Fitting an antibody to a mixed polar and aromatic surface of a PepSY-like protein

A surface that mixes charged and aromatic side chains makes conflicting demands on a binder. Its rings and aliphatic groups offer area to bury, but covering them also takes water from neighbouring polar groups, which then need new partners. The site considered here is such a surface, formed by strands and loops of a putative beta-lactamase-inhibitor-like PepSY-like domain-containing protein from Cellulophaga. All structures and binding effects described below are inferred by computation, and none has been observed experimentally.

The target sequence is: MLYAAIESKQDLPGKKILESFEIKFPEALYATWTLKNNTIWEASFLWEKKEHTALFSSGGQWIETHSYLPLGTVPMVVQKKFNKDYPRNQVKHIFILRKPEGVFYEFLIRLGNKQYKVRYNSNGEMKEQLFV

The starting antibody Fv is: VH: EVQLVESGGGLVQPGGSLRLSCAASGFDFYDSIIHWVRQAPGKGLEWVASIILKRGVTSYADSVKGRFTISADTSKNTAYLQMNSLRAEDTAVYYCARYPLDFYSDKPGAIDYWGQGTLVTVSS VL: DIQMTQSPSSLSASVGDRVTITCRASQSIRNYLAWYQQKPGKAPKLLIYSATSLESGVPSRFSGSRSGTDFTLTISSLQPEDFATYYCQQDKRLPITFGQGTKVEIK

Predicted structure:
Amino acid sequence: MLYAAIESKQDLPGKKILESFEIKFPEALYATWTLKNNTIWEASFLWEKKEHTALFSSGGQWIETHSYLPLGTVPMVVQKKFNKDYPRNQVKHIFILRKPEGVFYEFLIRLGNKQYKVRYNSNGEMKEQLFV
Amino acid sequence: EVQLVESGGGLVQPGGSLRLSCAASGFDFYDSIIHWVRQAPGKGLEWVASIILKRGVTSYADSVKGRFTISADTSKNTAYLQMNSLRAEDTAVYYCARYPLDFYSDKPGAIDYWGQGTLVTVSS
Amino acid sequence: DIQMTQSPSSLSASVGDRVTITCRASQSIRNYLAWYQQKPGKAPKLLIYSATSLESGVPSRFSGSRSGTDFTLTISSLQPEDFATYYCQQDKRLPITFGQGTKVEIK
């Protein structure tokens, strides 16, 4: 059962962060905030008709945006490399991760009874593999 | 096939309470926003409340804020609208409606399905 | 709040006529505009989303267009099943708001 009274009593980041968020994601809807790691604020919100999460530093700098990636929009070079690296897997979700240094693609996969998150840059180079 | 079935409407006195249900089937309930939208007799459509099921986020129209509570039971694929301190101006047909968030389909970024509605009459 | 102003509030037309319904937003809503059809005693049905995109299963005689904050729903050749009330709706900002409706009646 889901229960929330989010619009009335939500902890919010400071003005610098809120202003940075409004500039980066104008007219986002349903925004909620969570403090992560004592210094990083995470927003969850609807923007451009899609769900996103975004991280901001305490000083108001945008760190990253994480979103579901629609099927069929993964660059071919990334898709081919992923298929070679994980030929017999069940892909549960694909995400796009946008950072100041570039764009990354994350596959949430099941292999046996374990879940992995694997990250590629736009050139098809694997940058990270984590058990989840 | 997508279905949304409202129930729980009826006649209630001013100041009374009523709980509406919206039973959902045929789609991923978690990957949705559920809205309640009402229509007073002979009038247009008025948004009442929303819940984003995956995050539990709710929003309300000013006219119902503090009196109405939207909620859901995901084990039953059912959304609810608890209506308290009812007034004559709350008399309407209440619709539940879906905005799909499923990023892996060609579903529109819009409210794309409405239930048939349930009538709430607030009268002495 | 974004007000959606529809015109006309009603119109009479014959089968085969071209029908145009206009909706104006009180501020920019970009393409965050949908059109709905509602028949008496029935729930609204989505016709057009994102201002110009035709919903699956909706006849091609329906179309939507945008010029700035002015939006138009057009029925190119009115059919007997098209006599209904039509609403525009924005979801750029909360609260979600609807136009007051346009009733299309048989002449």

Antibody residues carry the prefix H: for the heavy chain or L: for the light chain, and unprefixed residues belong to the target. Numbering is sequential along each chain. In the starting model, CDR-H2 lies against Tyr30 and Thr32, CDR-H3 reaches from Lys49 to Tyr68 and His93, and the light chain sets basic side chains against Glu27 and Glu48. Each round modifies the best design so far and is judged against it.

The first round tests H:R55Q, which is predicted to weaken binding greatly. H:Arg55, in CDR-H2, hydrogen bonds to the backbones of Tyr30 and Ser44 and to Thr32, rests against Ser44, and forms a salt bridge with Glu51. Glutamine is shorter and neutral, with fewer hydrogen bond donors, so it probably cannot hold this network together. The variant cannot be placed reliably on the target, and the arginine stays.

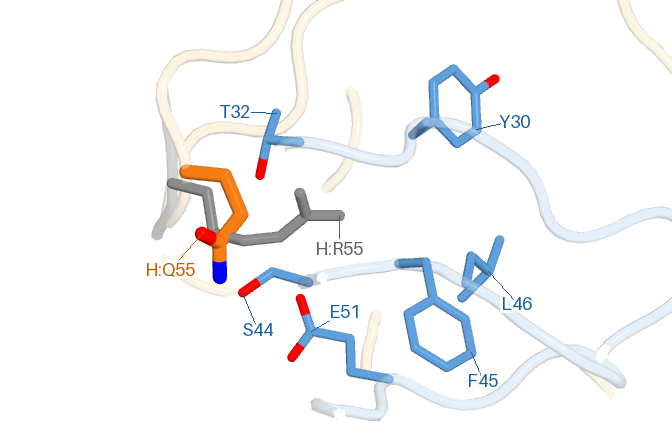
H:R55Q near Tyr30, Thr32, Ser44 and Glu51, with the old side chain in gray, the new one in orange and target residues in blue. Here and below, any dashes link polar atoms that lie close in one sampled model; some don't hold up in repeat predictions, and the text doesn't count them.

With H:V57L in round two, computed binding goes down sharply. H:Val57, in the same loop, lies against Tyr30 and Thr32. Leucine is also hydrophobic, but it is longer and branches further from the backbone, which may crowd a space that valine already fills. The model settles on no convincing complex, so this explanation remains an inference, and valine is retained.

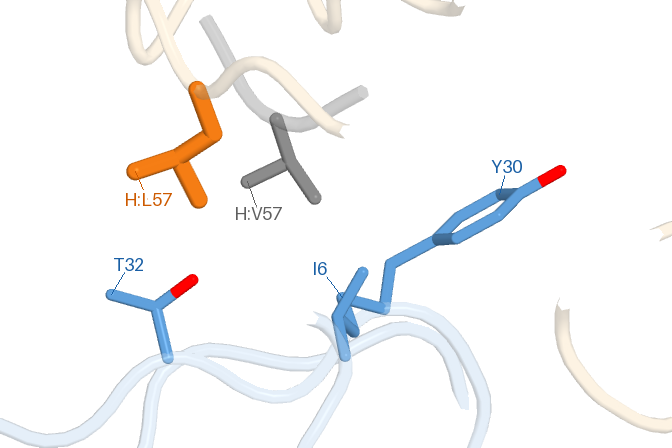
H:V57L beside Ile6, Tyr30 and Thr32.

Round three introduces H:I33Q, which is expected to hurt considerably. H:Ile33, in CDR-H1, only grazes Tyr30 and Leu46, yet the variant has no dependable binding mode and is discarded. Such light contact hardly explains the loss. An amide may be poorly suited to these nonpolar neighbours, or the isoleucine may support the surrounding antibody loops.

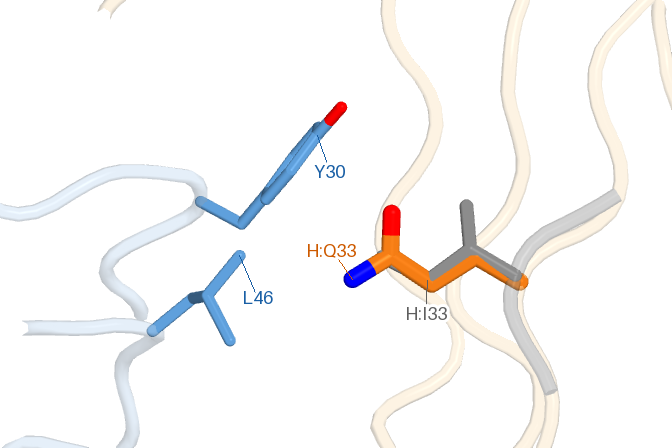
H:I33Q overlaid on the earlier design's pose, with Tyr30 and Leu46.

The change in round four is H:Y99P, and the variant is predicted to bind far worse. H:Tyr99 sits at the base of CDR-H3, at the edge of contact with Leu46 and Lys49. Proline removes the aromatic ring and a backbone hydrogen bond donor while restricting the main chain, any of which could disturb the loop. Its placement on the target is uncertain, and tyrosine remains.

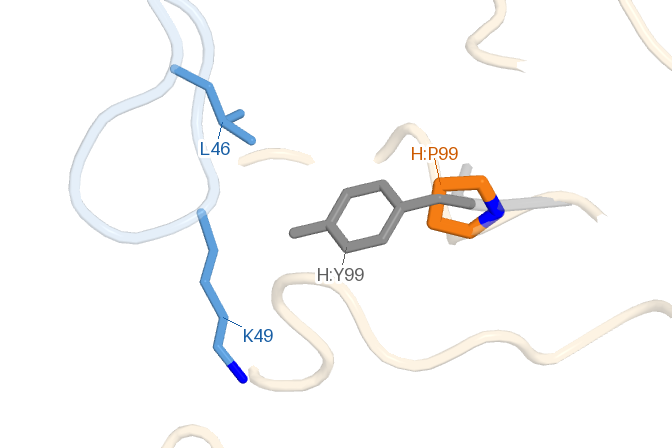
H:Y99P superposed on the earlier design's pose, with Leu46 and Lys49.

Round five tries H:I33D, and computed binding falls steeply, again without a trustworthy pose. Aspartate brings a charge that is costly to desolvate to the spot where isoleucine brushes Tyr30 and Leu46. Together with the glutamine result, this suggests that the position tolerates polar groups poorly. The starting design is still the best design so far.

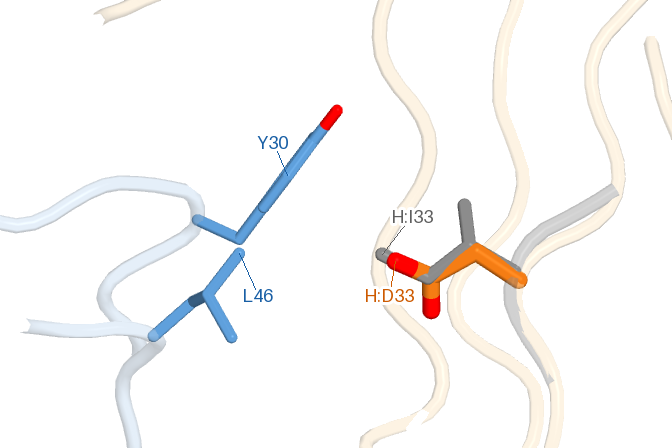
H:I33D laid onto the earlier design's pose, with Tyr30 and Leu46.

In round six, H:I52L is predicted to strengthen binding. This CDR-H2 residue packs against Tyr30 both before and after the change, while nearby H:Ser59 loses its contact with that ring. The contacts therefore do not account for the gain. Leucine has the same volume as isoleucine but branches differently, and may simply sit more comfortably against the tyrosine. The change is carried forward.

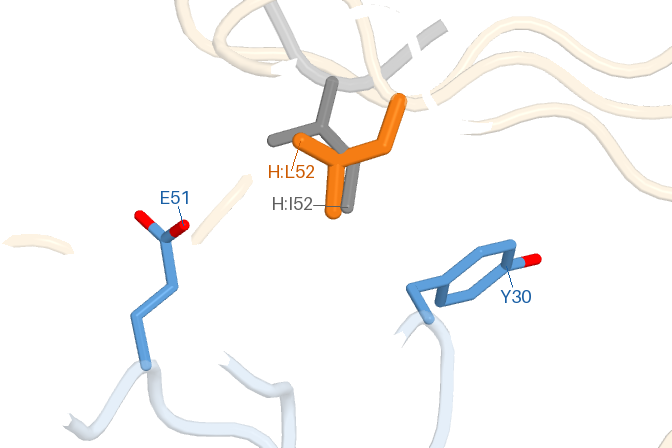
H:I52L with Tyr30 and Glu51.

Round seven makes H:S50I, which is expected to hurt binding severely. In the best design so far, H:Ser50 of CDR-H2 hydrogen bonds to Tyr30. Isoleucine lacks the hydroxyl and adds branched bulk, so it plausibly removes the tyrosine's polar partner and crowds it at once. No credible arrangement of the complex emerges, and serine is kept.

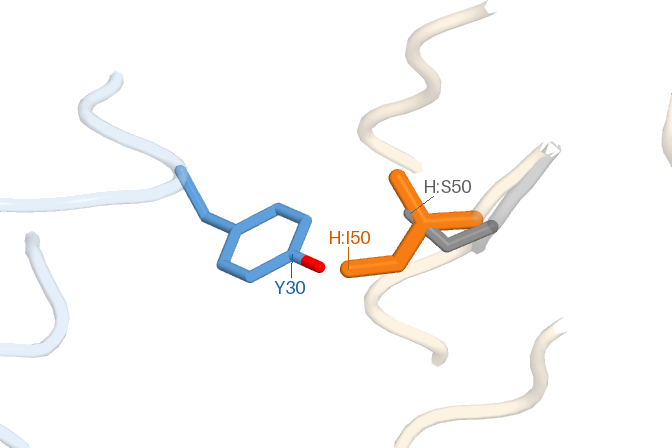
H:S50I overlaid on the earlier design's pose, next to Tyr30.

Round eight combines H:I33L+H:R55Y, and the pair is predicted to bind much worse. Beforehand, H:Ile33 packs against Tyr30, and H:Arg55 makes its hydrogen bonds to Thr32 and the backbones of Tyr30 and Ser44. Afterwards the model cannot position the antibody with confidence. A tyrosine is unlikely to replace the several donors of a guanidinium group, consistent with round one, but the leucine may also contribute and the two effects cannot be separated. Neither change is adopted.

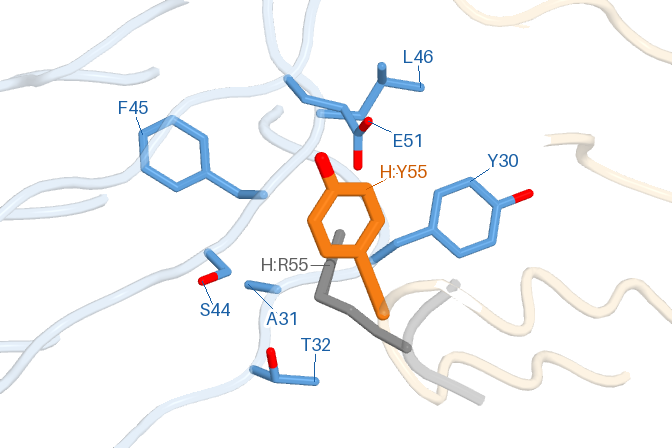
H:R55Y, one of the paired changes, superposed on the earlier design's pose near Tyr30, Thr32, Ser44 and Glu51.

For L:D91F in round nine, computed binding goes down by a wide margin. L:Asp91, in CDR-L3, forms a salt bridge with Lys49 on a target loop. Phenylalanine puts a large neutral ring in place of the carboxylate, probably leaving the lysine's charge without its partner. The variant finds no well-defined pose, and aspartate stays.

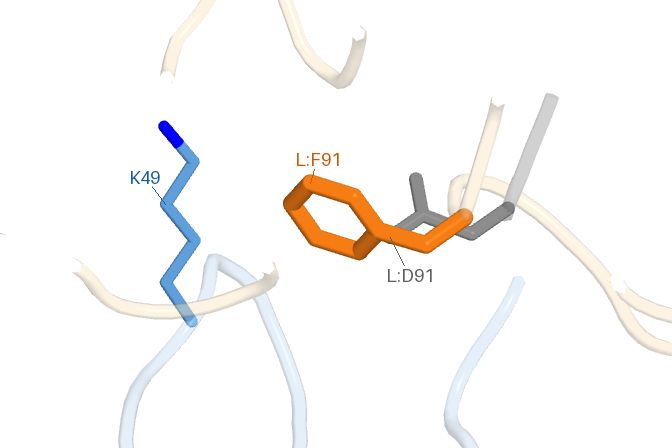
L:D91F beside Lys49.

Round ten examines H:F103Y, which is expected to help. In the best design so far, H:Phe103 of CDR-H3 lies against Tyr68 and His93, whereas the tyrosine lies against Glu51 and Tyr68. Elsewhere in the loop, H:Asp106 gains contact with Pro70 and H:Pro108 with Lys49. A ring with a polar tip may suit this partly charged strand surface and let the loop settle closer, although no hydrogen bond from the new hydroxyl is evident. The change joins H:I52L in the best design so far.

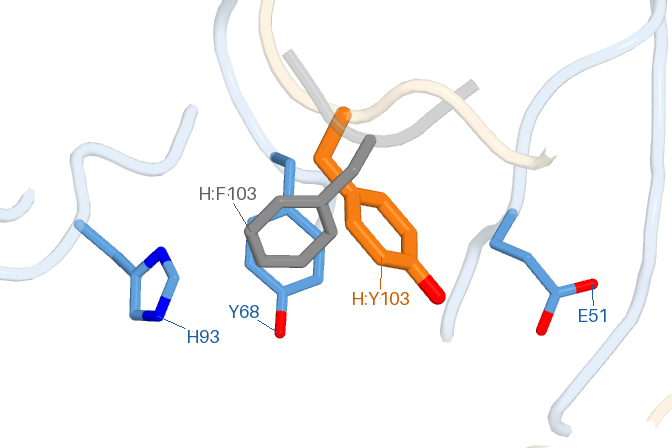
H:F103Y among Glu51, Tyr68 and His93.

In round eleven, H:S50H is predicted to weaken binding drastically. H:Ser50 now both hydrogen bonds to Tyr30 and packs against it, while the histidine variant yields no reliable complex. Histidine can form hydrogen bonds, so polarity alone seems insufficient. Both it and isoleucine are larger than serine, which points to limited room beside Tyr30. Serine is again retained.

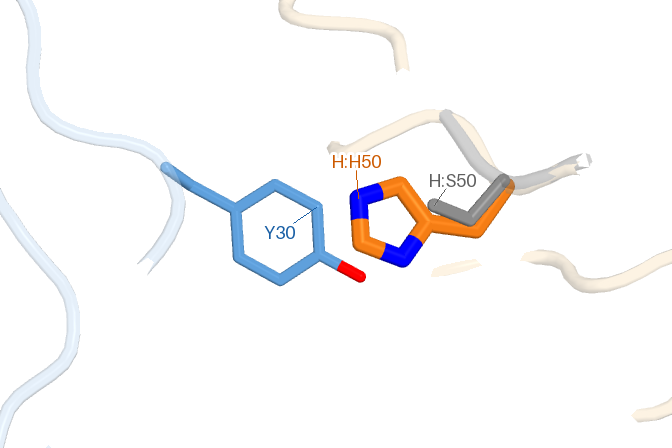
H:S50H laid onto the earlier design's pose, next to Tyr30.

Round twelve introduces H:G109R, and computed binding is essentially unchanged. H:Gly109, in CDR-H3, hydrogen bonds to Lys49 through its backbone, whereas the arginine makes no lasting contact with the target. The backbone of L:Asp91 picks up a hydrogen bond to Lys49, H:Tyr103 gains packing with His93, and H:Tyr104 gains a hydrogen bond to the backbone of Lys92. Against this, H:Tyr104 no longer packs against His93, nor L:Lys92 against Glu27. These shifts appear to cancel, and the change is not taken forward.

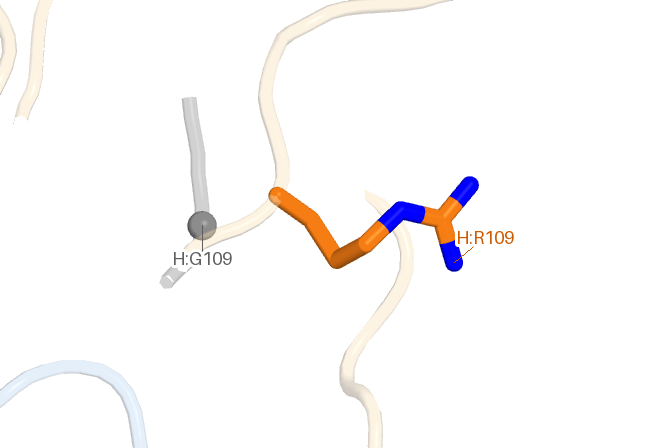
H:G109R, with no target residue near enough to be drawn.

With H:Y103W in round thirteen, the design is predicted to bind worse. Tryptophan touches Glu51 and Tyr68 as tyrosine does, and H:Lys54 gains a salt bridge with Glu51. However, the contacts of H:Asp106 with Pro70 and H:Pro108 with Lys49 disappear. Of the three aromatic residues tried here, only tyrosine is accompanied by these contacts in these comparisons, suggesting that the seating of the whole loop matters more than ring area. Tyrosine is kept.

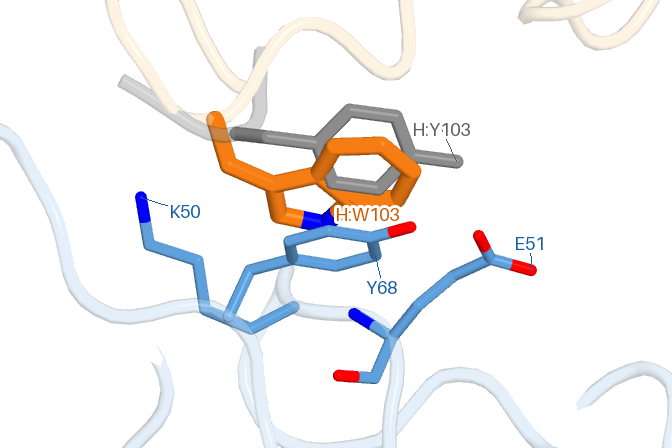
H:Y103W with Lys50, Glu51 and Tyr68.

Round fourteen pairs H:G56Y+H:Y99W, and computed binding goes up. H:Gly56, in CDR-H2, only skims Ile6, and the tyrosine replacing it has no persistent target contact. H:Trp99 packs against Leu46 and Lys49, which H:Tyr99 scarcely reaches, while H:Tyr104 loses a hydrogen bond to His93. The larger indole plausibly fills space beside the leucine and the aliphatic stem of the lysine. Neither change is tested alone, however, so the gain belongs to the pair, and both are carried forward.

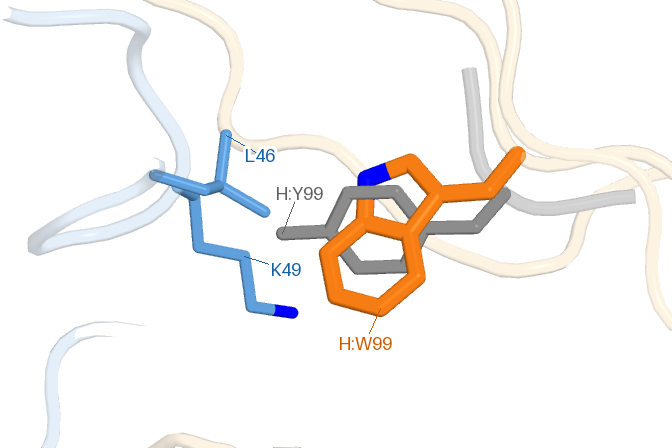
H:Y99W, one of the paired changes, with Leu46 and Lys49.

The best design overall carries H:I52L+H:G56Y+H:Y99W+H:F103Y. It is predicted to bind far better than the starting antibody, and its interface is modelled with confidence.

Its sequence is: VH: EVQLVESGGGLVQPGGSLRLSCAASGFDFYDSIIHWVRQAPGKGLEWVASILLKRYVTSYADSVKGRFTISADTSKNTAYLQMNSLRAEDTAVYYCARWPLDYYSDKPGAIDYWGQGTLVTVSS VL: DIQMTQSPSSLSASVGDRVTITCRASQSIRNYLAWYQQKPGKAPKLLIYSATSLESGVPSRFSGSRSGTDFTLTISSLQPEDFATYYCQQDKRLPITFGQGTKVEIK

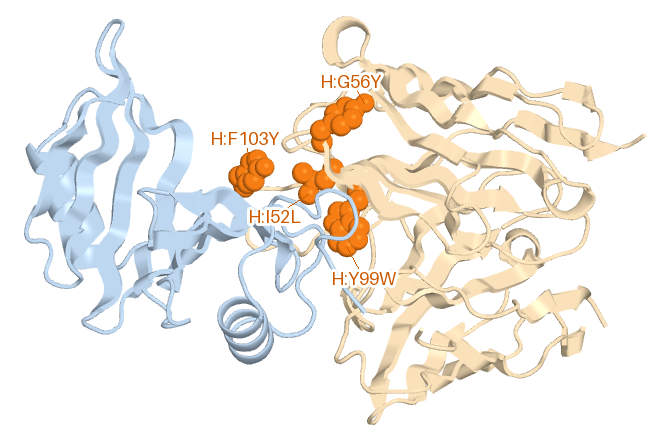
The final complex, with the target in pale blue, the antibody in pale orange and the side chains that differ from the start as orange spheres.

The predictions favor a closely fitted surround for Tyr30, made of a small hydroxyl residue at H:50, leucine at H:52, valine at H:57 and nonpolar isoleucine at H:33. They favor arginine at H:55, whose reach and donors serve Thr32, Glu51 and the target backbone. Around Lys49 they favor aspartate at L:91 for the charge and an aromatic residue at H:99 for the stem and neighbouring Leu46, with tryptophan supported only in combination with H:Tyr56. Tyrosine is the preferred ring at H:103, against Glu51 and Tyr68. The final model also has CDR-H3 backbone hydrogen bonds to Lys49 and Lys50, H:Tyr104 against Leu71 and His93, and light-chain salt bridges to Glu27 and Glu48, although the need for these is not established. The predictions argue against added bulk at H:50 or H:57, polar groups at H:33, proline at H:99, tryptophan at H:103, and removing the charge at H:55 or L:91.